Mutating a minibinder against a Caenorhabditis C-type lectin domain-containing protein

The target was a C-type lectin domain-containing protein from Caenorhabditis.

Target sequence: MIFHLILVYFLISFVQAQNKCITNDDDRYIDGACFTFFNIPLNFTAAQEYCQHHAPSAWSILAKETSDTQAIWLAKIAVTEFEMNSGYFWIGVYRETTYDNFKTMDGFYLRYQRFAVMNPSMNYVAARTSDGKWYTLPEERRLPFVCSYYPTNVVQTAANAPRVLKSLKELFYL

Starting binder: MTAEEEIMEELAEIARQVLRKRDPSAEVDVRWGRDEDGSPYLLDAVKGVRIPFLPGEQYLDLIFKAMRARQ

Backbone model:
Amino acid sequence: MIFHLILVYFLISFVQAQNKCITNDDDRYIDGACFTFFNIPLNFTAAQEYCQHHAPSAWSILAKETSDTQAIWLAKIAVTEFEMNSGYFWIGVYRETTYDNFKTMDGFYLRYQRFAVMNPSMNYVAARTSDGKWYTLPEERRLPFVCSYYPTNVVQTAANAPRVLKSLKELFYL
Amino acid sequence: MTAEEEIMEELAEIARQVLRKRDPSAEVDVRWGRDEDGSPYLLDAVKGVRIPFLPGEQYLDLIFKAMRARQ
Repeated sequence: MIFHLILVYFLISFVQAQNKCITNDDDRYIDGACFTFFNIPLNFTAAQEYCQHHAPSAWSILAKETSDTQAIWLAKIAVTEFEMNSGYFWIGVYRETTYDNFKTMDGFYLRYQRFAVMNPSMNYVAARTSDGKWYTLPEERRLPFVCSYYPTNVVQTAANAPRVLKSLKELFYL
Repeated sequence: MTAEEEIMEELAEIARQVLRKRDPSAEVDVRWGRDEDGSPYLLDAVKGVRIPFLPGEQYLDLIFKAMRARQ
């Protein structure tokens, strides 16, 4: 009996240690960030507002992709696990005018991009589900979408504050 | 200087660096202070906004609050 309880506790702890996101349901941890998938067709502005109010973190935005790993796996998971079968989903990339550079929804200019084609008259970015490549689309287009946030599952203390502060600098490339 | 004061100064510096990196042309002046009960906060001196810890909030929450104050 005690051995079985210890084994079950170990298995539960092992599973919980692998999940760095707030929830297991609609969240997936991919290459340093948590992503939340919503198969709910909304325009870009409404999708961003949905991320802010209904995704697990109060700091969620339409997805910020920082690597090919994230871009490719978001596209695969969107179809295989969340049935996003319409061909595109919103991600958190936009520009204010056709003459501006693209930014992520947190206000940073792009450091990573995966554009297949940039339409010179369109300012909002969706990922194609077949390959994760980026397309500019009209804001009013209703698409499913993905939100992202950073995991915060490390309890901060006075003793670990220097390490937590160092991790913040790394998160923002400081 | 206490450990808390060193942490708050480091947070203020991180907030300044994040805001400058996001918009290099922005005027950025983030400091820290204490309210009347001694609780620390970040202060965006340009916007005139105090950013306290609410219950359960961590260092990352304050950085995101500082970012959103500029939107």

Binding was never measured; every structure and outcome here is a computed prediction.

The first mutant carried D61V in the binder's second helix, where the aspartate hydrogen-bonded to target W59. Where D61V was made, predicted affinity fell sharply, and the mutant could not be placed reliably on the target. Valine cannot form that bond, which may have mattered in this background. The starting design remained the parent sequence.

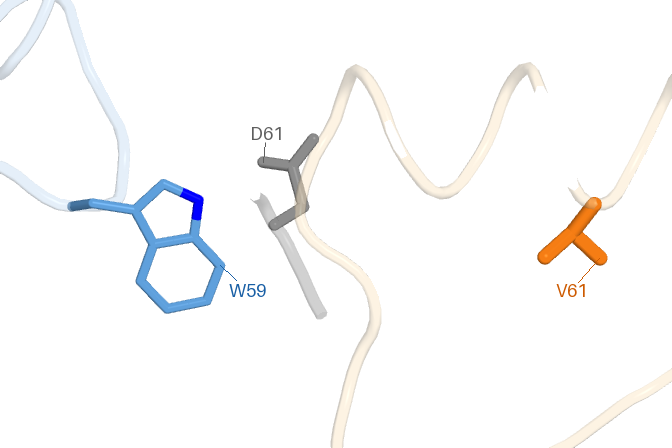
D61V overlaid on the parent's pose beside target W59, with the old side chain gray, the new one orange and target residues blue. The close-ups each come from a single predicted structure, whose polar contacts are dashed; a bond that most other predictions lack is treated as absent in the text.

F64Y changed a second-helix ring that lay against target W59 and F172. Introducing it raised the binder's predicted affinity. The tyrosine kept both partners, while binder I14 reached target L174, and binder L11 and R68 lost contacts with target L165 and the A58 backbone, respectively. The hydroxyl made no evident hydrogen bond to the target, so a small repositioning may explain the gain. F64Y joined the parent sequence.

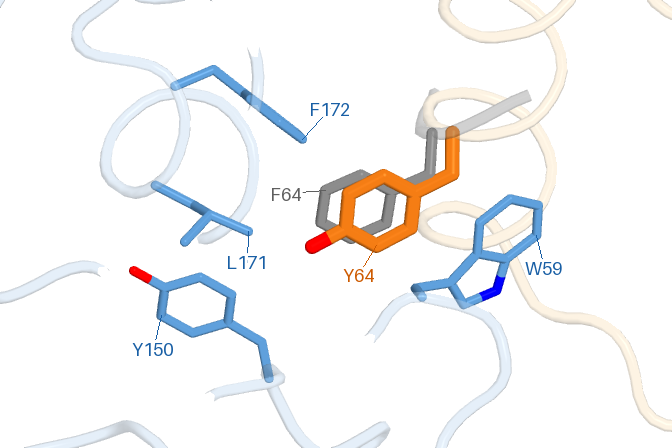
F64Y with target W59, Y150, L171 and F172.

D61V was tried again, now beside Y64, with the aspartate still hydrogen-bonded to target W59. Predicted binding under D61V was severely impaired, and no dependable complex emerged. The new tyrosine apparently could not make up for the aspartate, and the mutation was dropped.

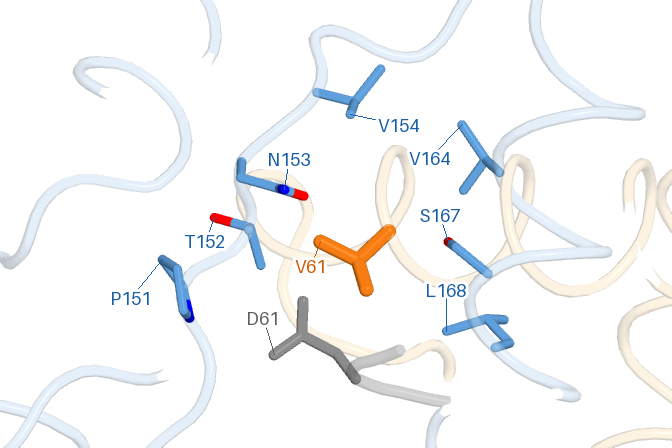
D61V overlaid on the parent's pose, with target residues including P151, T152, N153 and V154.

I14T altered a first-helix residue touching target L165, K169 and L174. For predicted binding, it was beneficial. The threonine retained only K169, but binder L11 regained target L165 and binder K21 reached target L174. Hydrogen bonds from binder K21 and R22 to the target backbone at Y173 and D106 disappeared. A smaller, more polar side chain may have let the helix settle better beside the lysine. I14T was kept.

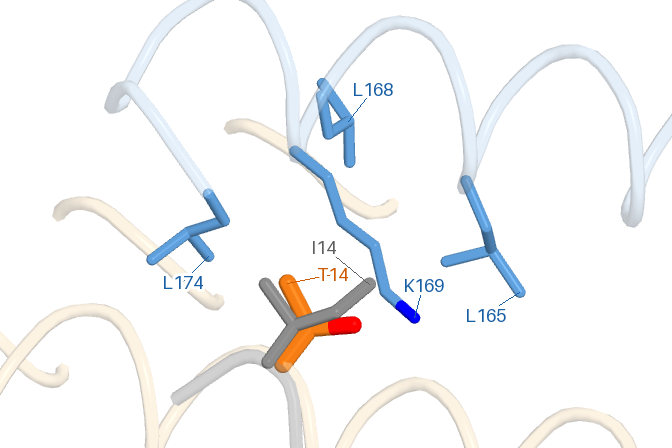
I14T with target L165, L168, K169 and L174.

Next came E6R/I7V/F53Y/D61V. In the binder, first-helix E6 and loop residue F53 had no lasting target contact, I7 touched target A161, and D61 hydrogen-bonded to target W59. With these mutations made, predicted binding went up. R6 stayed clear of the target, V7 and Y53 only grazed target A161 and Q156, and V61 rested against target W59. The backbone of binder E57 also gained a hydrogen bond to target Q156. No single mutation could take the credit, but valine's suitability at 61 evidently depended on the surrounding sequence. All four were carried forward.

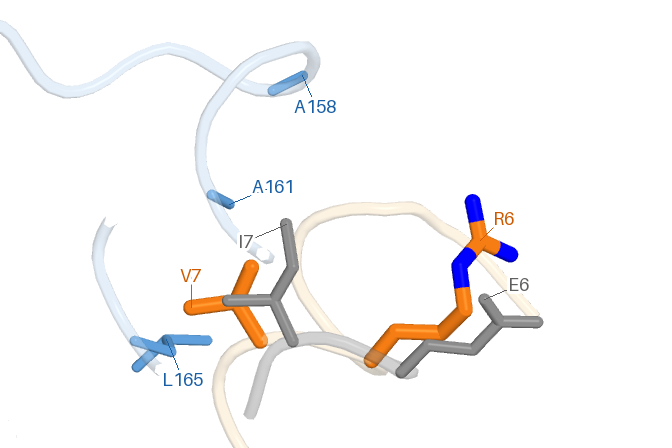
I7V and E6R with target A158, A161 and L165.

In E10L/R22K/Y53I/K65Q, the outgoing E10 touched target L165 and formed a salt bridge with K169. Binder R22 lay against target G107 and F108, binder Y53 brushed target Q156, and binder K65 touched target W59. Where these mutations were made, modelled affinity dropped steeply. With no trustworthy complex and several sites changed together, the cause could not be located. The set was discarded.

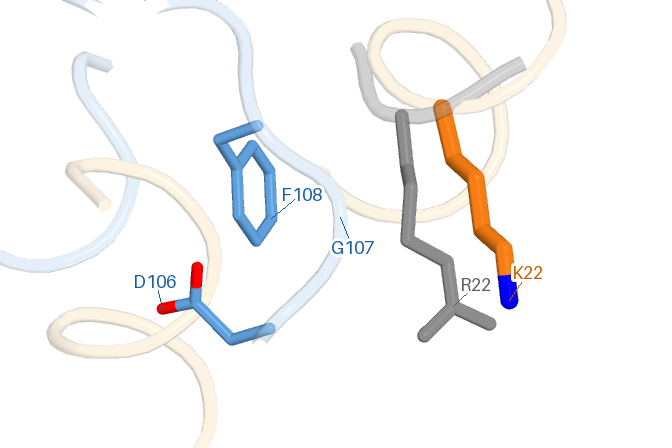
R22K overlaid on the parent's pose near target D106, G107 and F108.

V7T/V18I/R22M/Y64F spanned both helices. Binder V7 skimmed target A161, V18 touched target F172, R22 met target G107 and F108, and Y64 lay against target W59 and F172. Introducing the set greatly lowered predicted affinity and left the binding mode unresolved. Undoing the earlier tyrosine gain or replacing the arginine could each have contributed, but neither was isolated. The parent sequence stood.

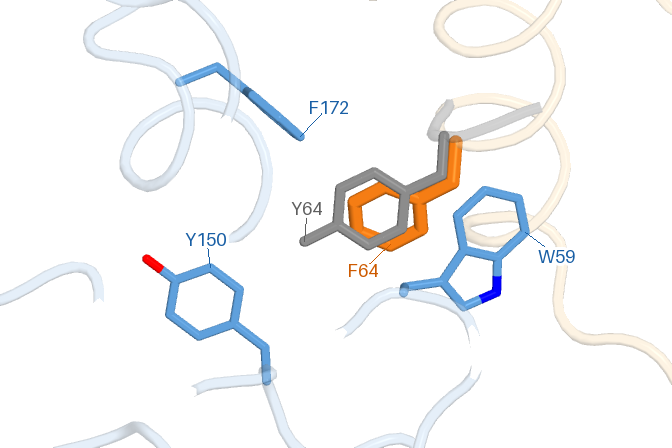
Y64F overlaid on the parent's pose with target W59, Y150 and F172.

Q17R replaced a first-helix glutamine that touched target L174. Predicted binding under Q17R was badly impaired, with no convincing placement of the binder. A longer, positively charged side chain may have been unwelcome near target K169. The glutamine stayed.

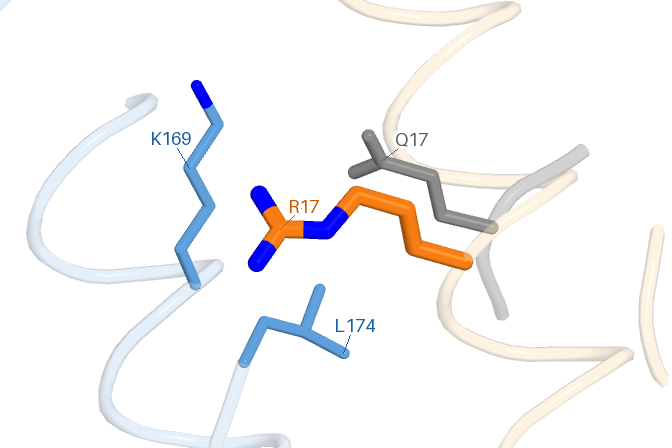
Q17R with target K169 and L174.

L11M changed a first-helix leucine resting on target L165. For predicted binding, it was very harmful, and the complex became uncertain. Methionine is also hydrophobic, so the site perhaps depended on leucine's branched shape and lower flexibility. Leucine was retained.

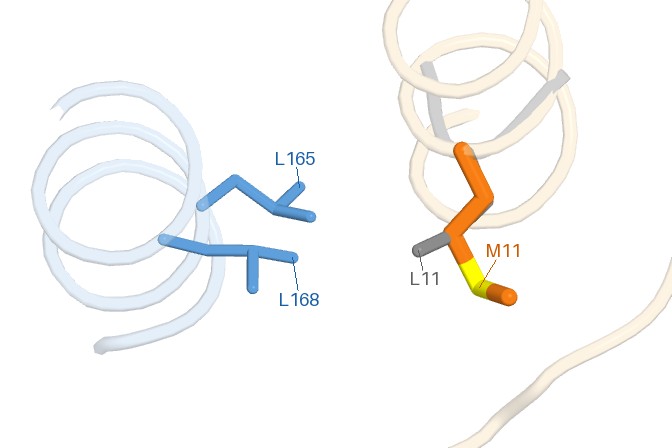
L11M overlaid on the parent's pose near target L165 and L168.

R22V shortened the first-helix side chain that lay across target G107 and F108. When it was made, predicted binding went far down, and no reliable arrangement was found. Valine probably could not reach this target loop, and it also suits helices poorly. The earlier mutants containing lysine or methionine here fitted a more specific need for arginine, though they carried other mutations. R22 was kept.

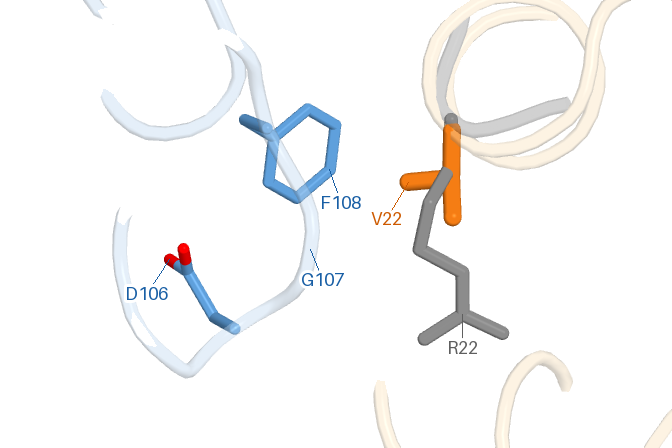
R22V overlaid on the parent's pose near target D106, G107 and F108.

A15V enlarged a first-helix residue with no persistent target contact. Where it was made, predicted affinity climbed. The valine also stayed off the target, but binder V7 settled against target A158 and A161, and binder I63 reached target L168, while binder L60 lost target L171. The effect was probably indirect, with the added bulk adjusting how the helices sat. A15V entered the parent sequence.

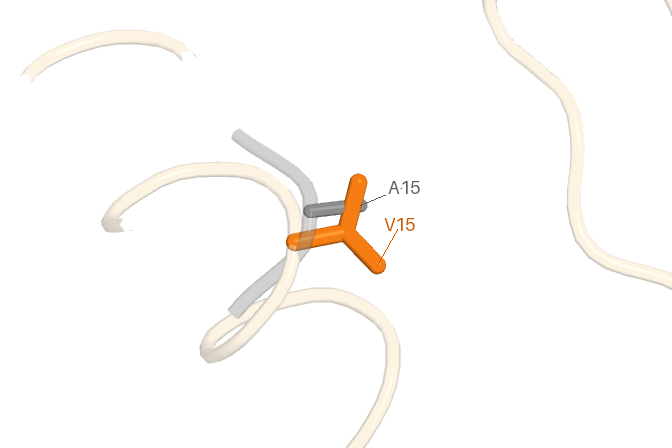
A15V, with no target residue near enough to draw.

L11Q/K21Y/R22L/V61L followed. Binder L11 touched target L165, R22 touched target G107 and F108, and V61 touched target W59. Binder K21 lay against target F108, Y173 and L174, close to the like-charged R111. Introducing these mutations lowered predicted affinity drastically, leaving no credible complex. Positions 11 and 22 had each been sensitive alone, so they were plausible causes, and any benefit from removing the lysine's charge could not be judged. None was kept.

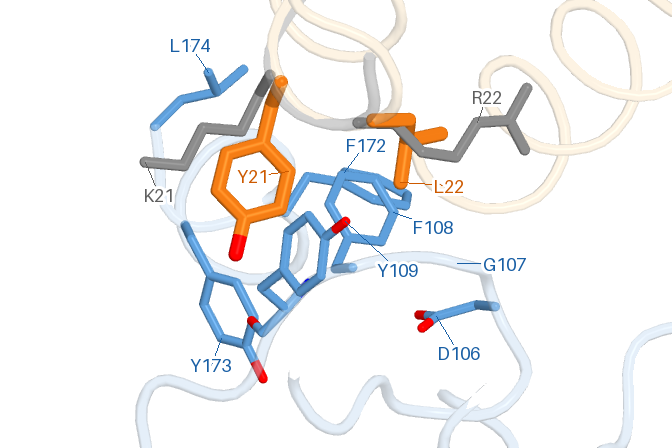
K21Y and R22L overlaid on the parent's pose, with target residues including G107, F108, Y173 and L174.

V49T put a hydroxyl into the binder's third strand, at a site with no stable target contact. Predicted binding under V49T was impaired. The threonine stayed away from the target too. Binder E10 formed a salt bridge with target K169 and binder R68 hydrogen-bonded to the target A58 backbone, while binder V7 lost target A158. These changes did not clearly explain the decline, though added polarity may have disturbed the binder's own fold. Valine remained.

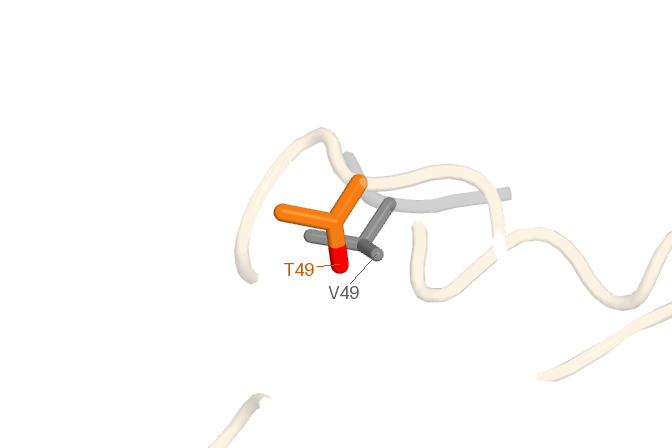
V49T, with no target residue within drawing range.

E10L/L62F changed a first-helix glutamate, by then touching target P162 and L165 without a salt bridge, and a second-helix leucine with no regular target contact. For predicted binding, the pair was beneficial. L10 kept the glutamate's partners, and F62 stayed off the target. Binder L60 regained target L171 and binder V61 reached target T152, while binder V7 and I63 lost target A161 and L168, respectively. Leucine plausibly suited the nonpolar patch better, although its effect could not be separated from that of L62F. Both were carried forward.

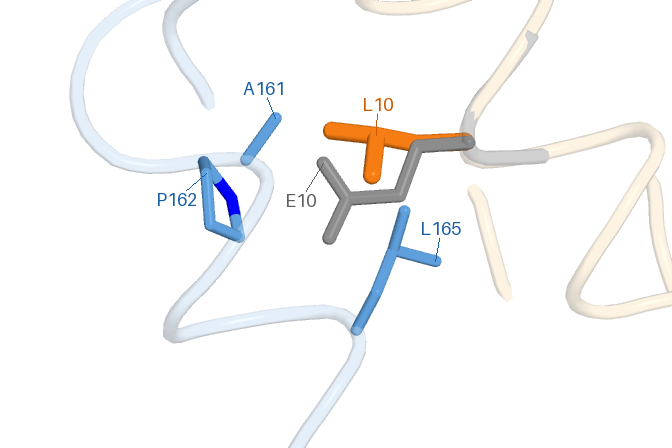
E10L with target A161, P162 and L165.

R22E reversed the charge of the residue lying against target G107 and F108. When it was made, predicted binding went down sharply, and the binder's position became unclear. Repulsion from target D106 was possible, but neutral valine had also fared badly. Losing arginine's reach and flat guanidinium group was the explanation that better fitted every replacement. The parent sequence was unchanged.

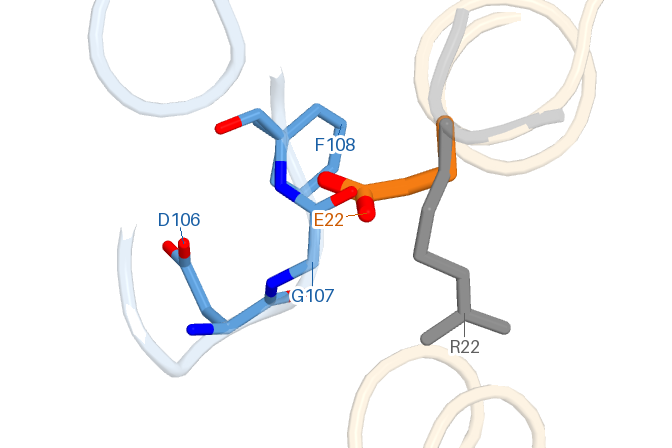
R22E overlaid on the parent's pose near target D106, G107 and F108.

Y59S removed a ring at the start of the binder's second helix. That tyrosine touched target Q156, A161, V164 and L165, and its backbone hydrogen-bonded to Q156. Where Y59S was made, predicted affinity plunged, and no well-defined complex remained. Serine could in principle keep the backbone bond but probably left the hydrophobic surface uncovered. The tyrosine was retained.

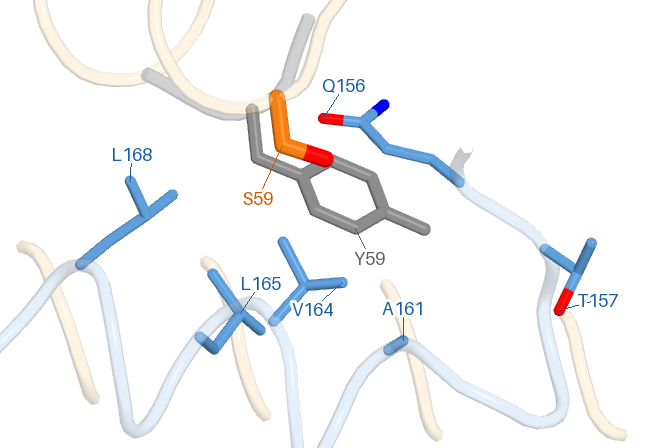
Y59S overlaid on the parent's pose, with target residues including Q156, A161, V164 and L165.

The best design was therefore the E10L/L62F mutant, which carried E6R/I7V/E10L/I14T/A15V/F53Y/D61V/L62F/F64Y relative to the start. It was predicted to bind far better than the starting binder, through a confidently modelled interface.

Final binder: MTAEERVMELLAETVRQVLRKRDPSAEVDVRWGRDEDGSPYLLDAVKGVRIPYLPGEQYLVFIYKAMRARQ

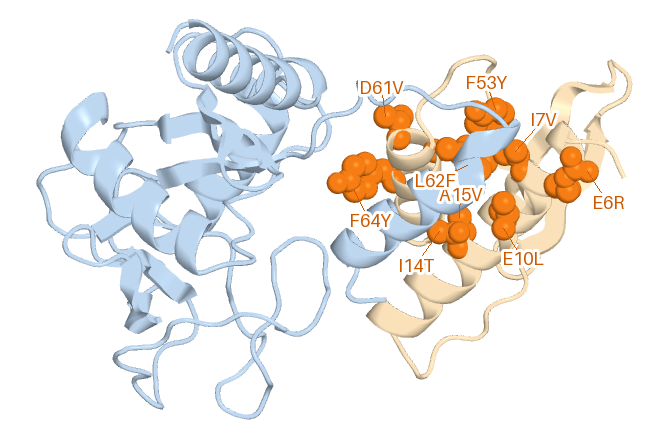
The final complex, with the target pale blue, the binder pale orange and side chains that differ from the start as orange spheres.

The predictions favored nonpolar cover for the target helix from A158 to F172. The binder supplied it through leucine at 11 and a large aromatic at 59, supported by V7, L10, V18, L60, I63 and M67, of which V7 and L10 arrived only in combinations. Tyrosine was preferred to phenylalanine at binder position 64, against target W59 and F172. Near target K169, the predictions favored modest, uncharged polar side chains, threonine at 14 and glutamine at 17, while the target's G107 and F108 called for arginine at 22. Away from the interface, valine was favored at 15 and 49.

The predictions argued against replacing binder R22 or L11, shrinking Y59, or putting arginine at 17. Valine at 61 suited target W59 only after other mutations accompanied or preceded it. Extra salt bridges and hydrogen bonds did not reliably signal better predicted binding, which seemed to depend more on how closely the two binder helices fitted the target.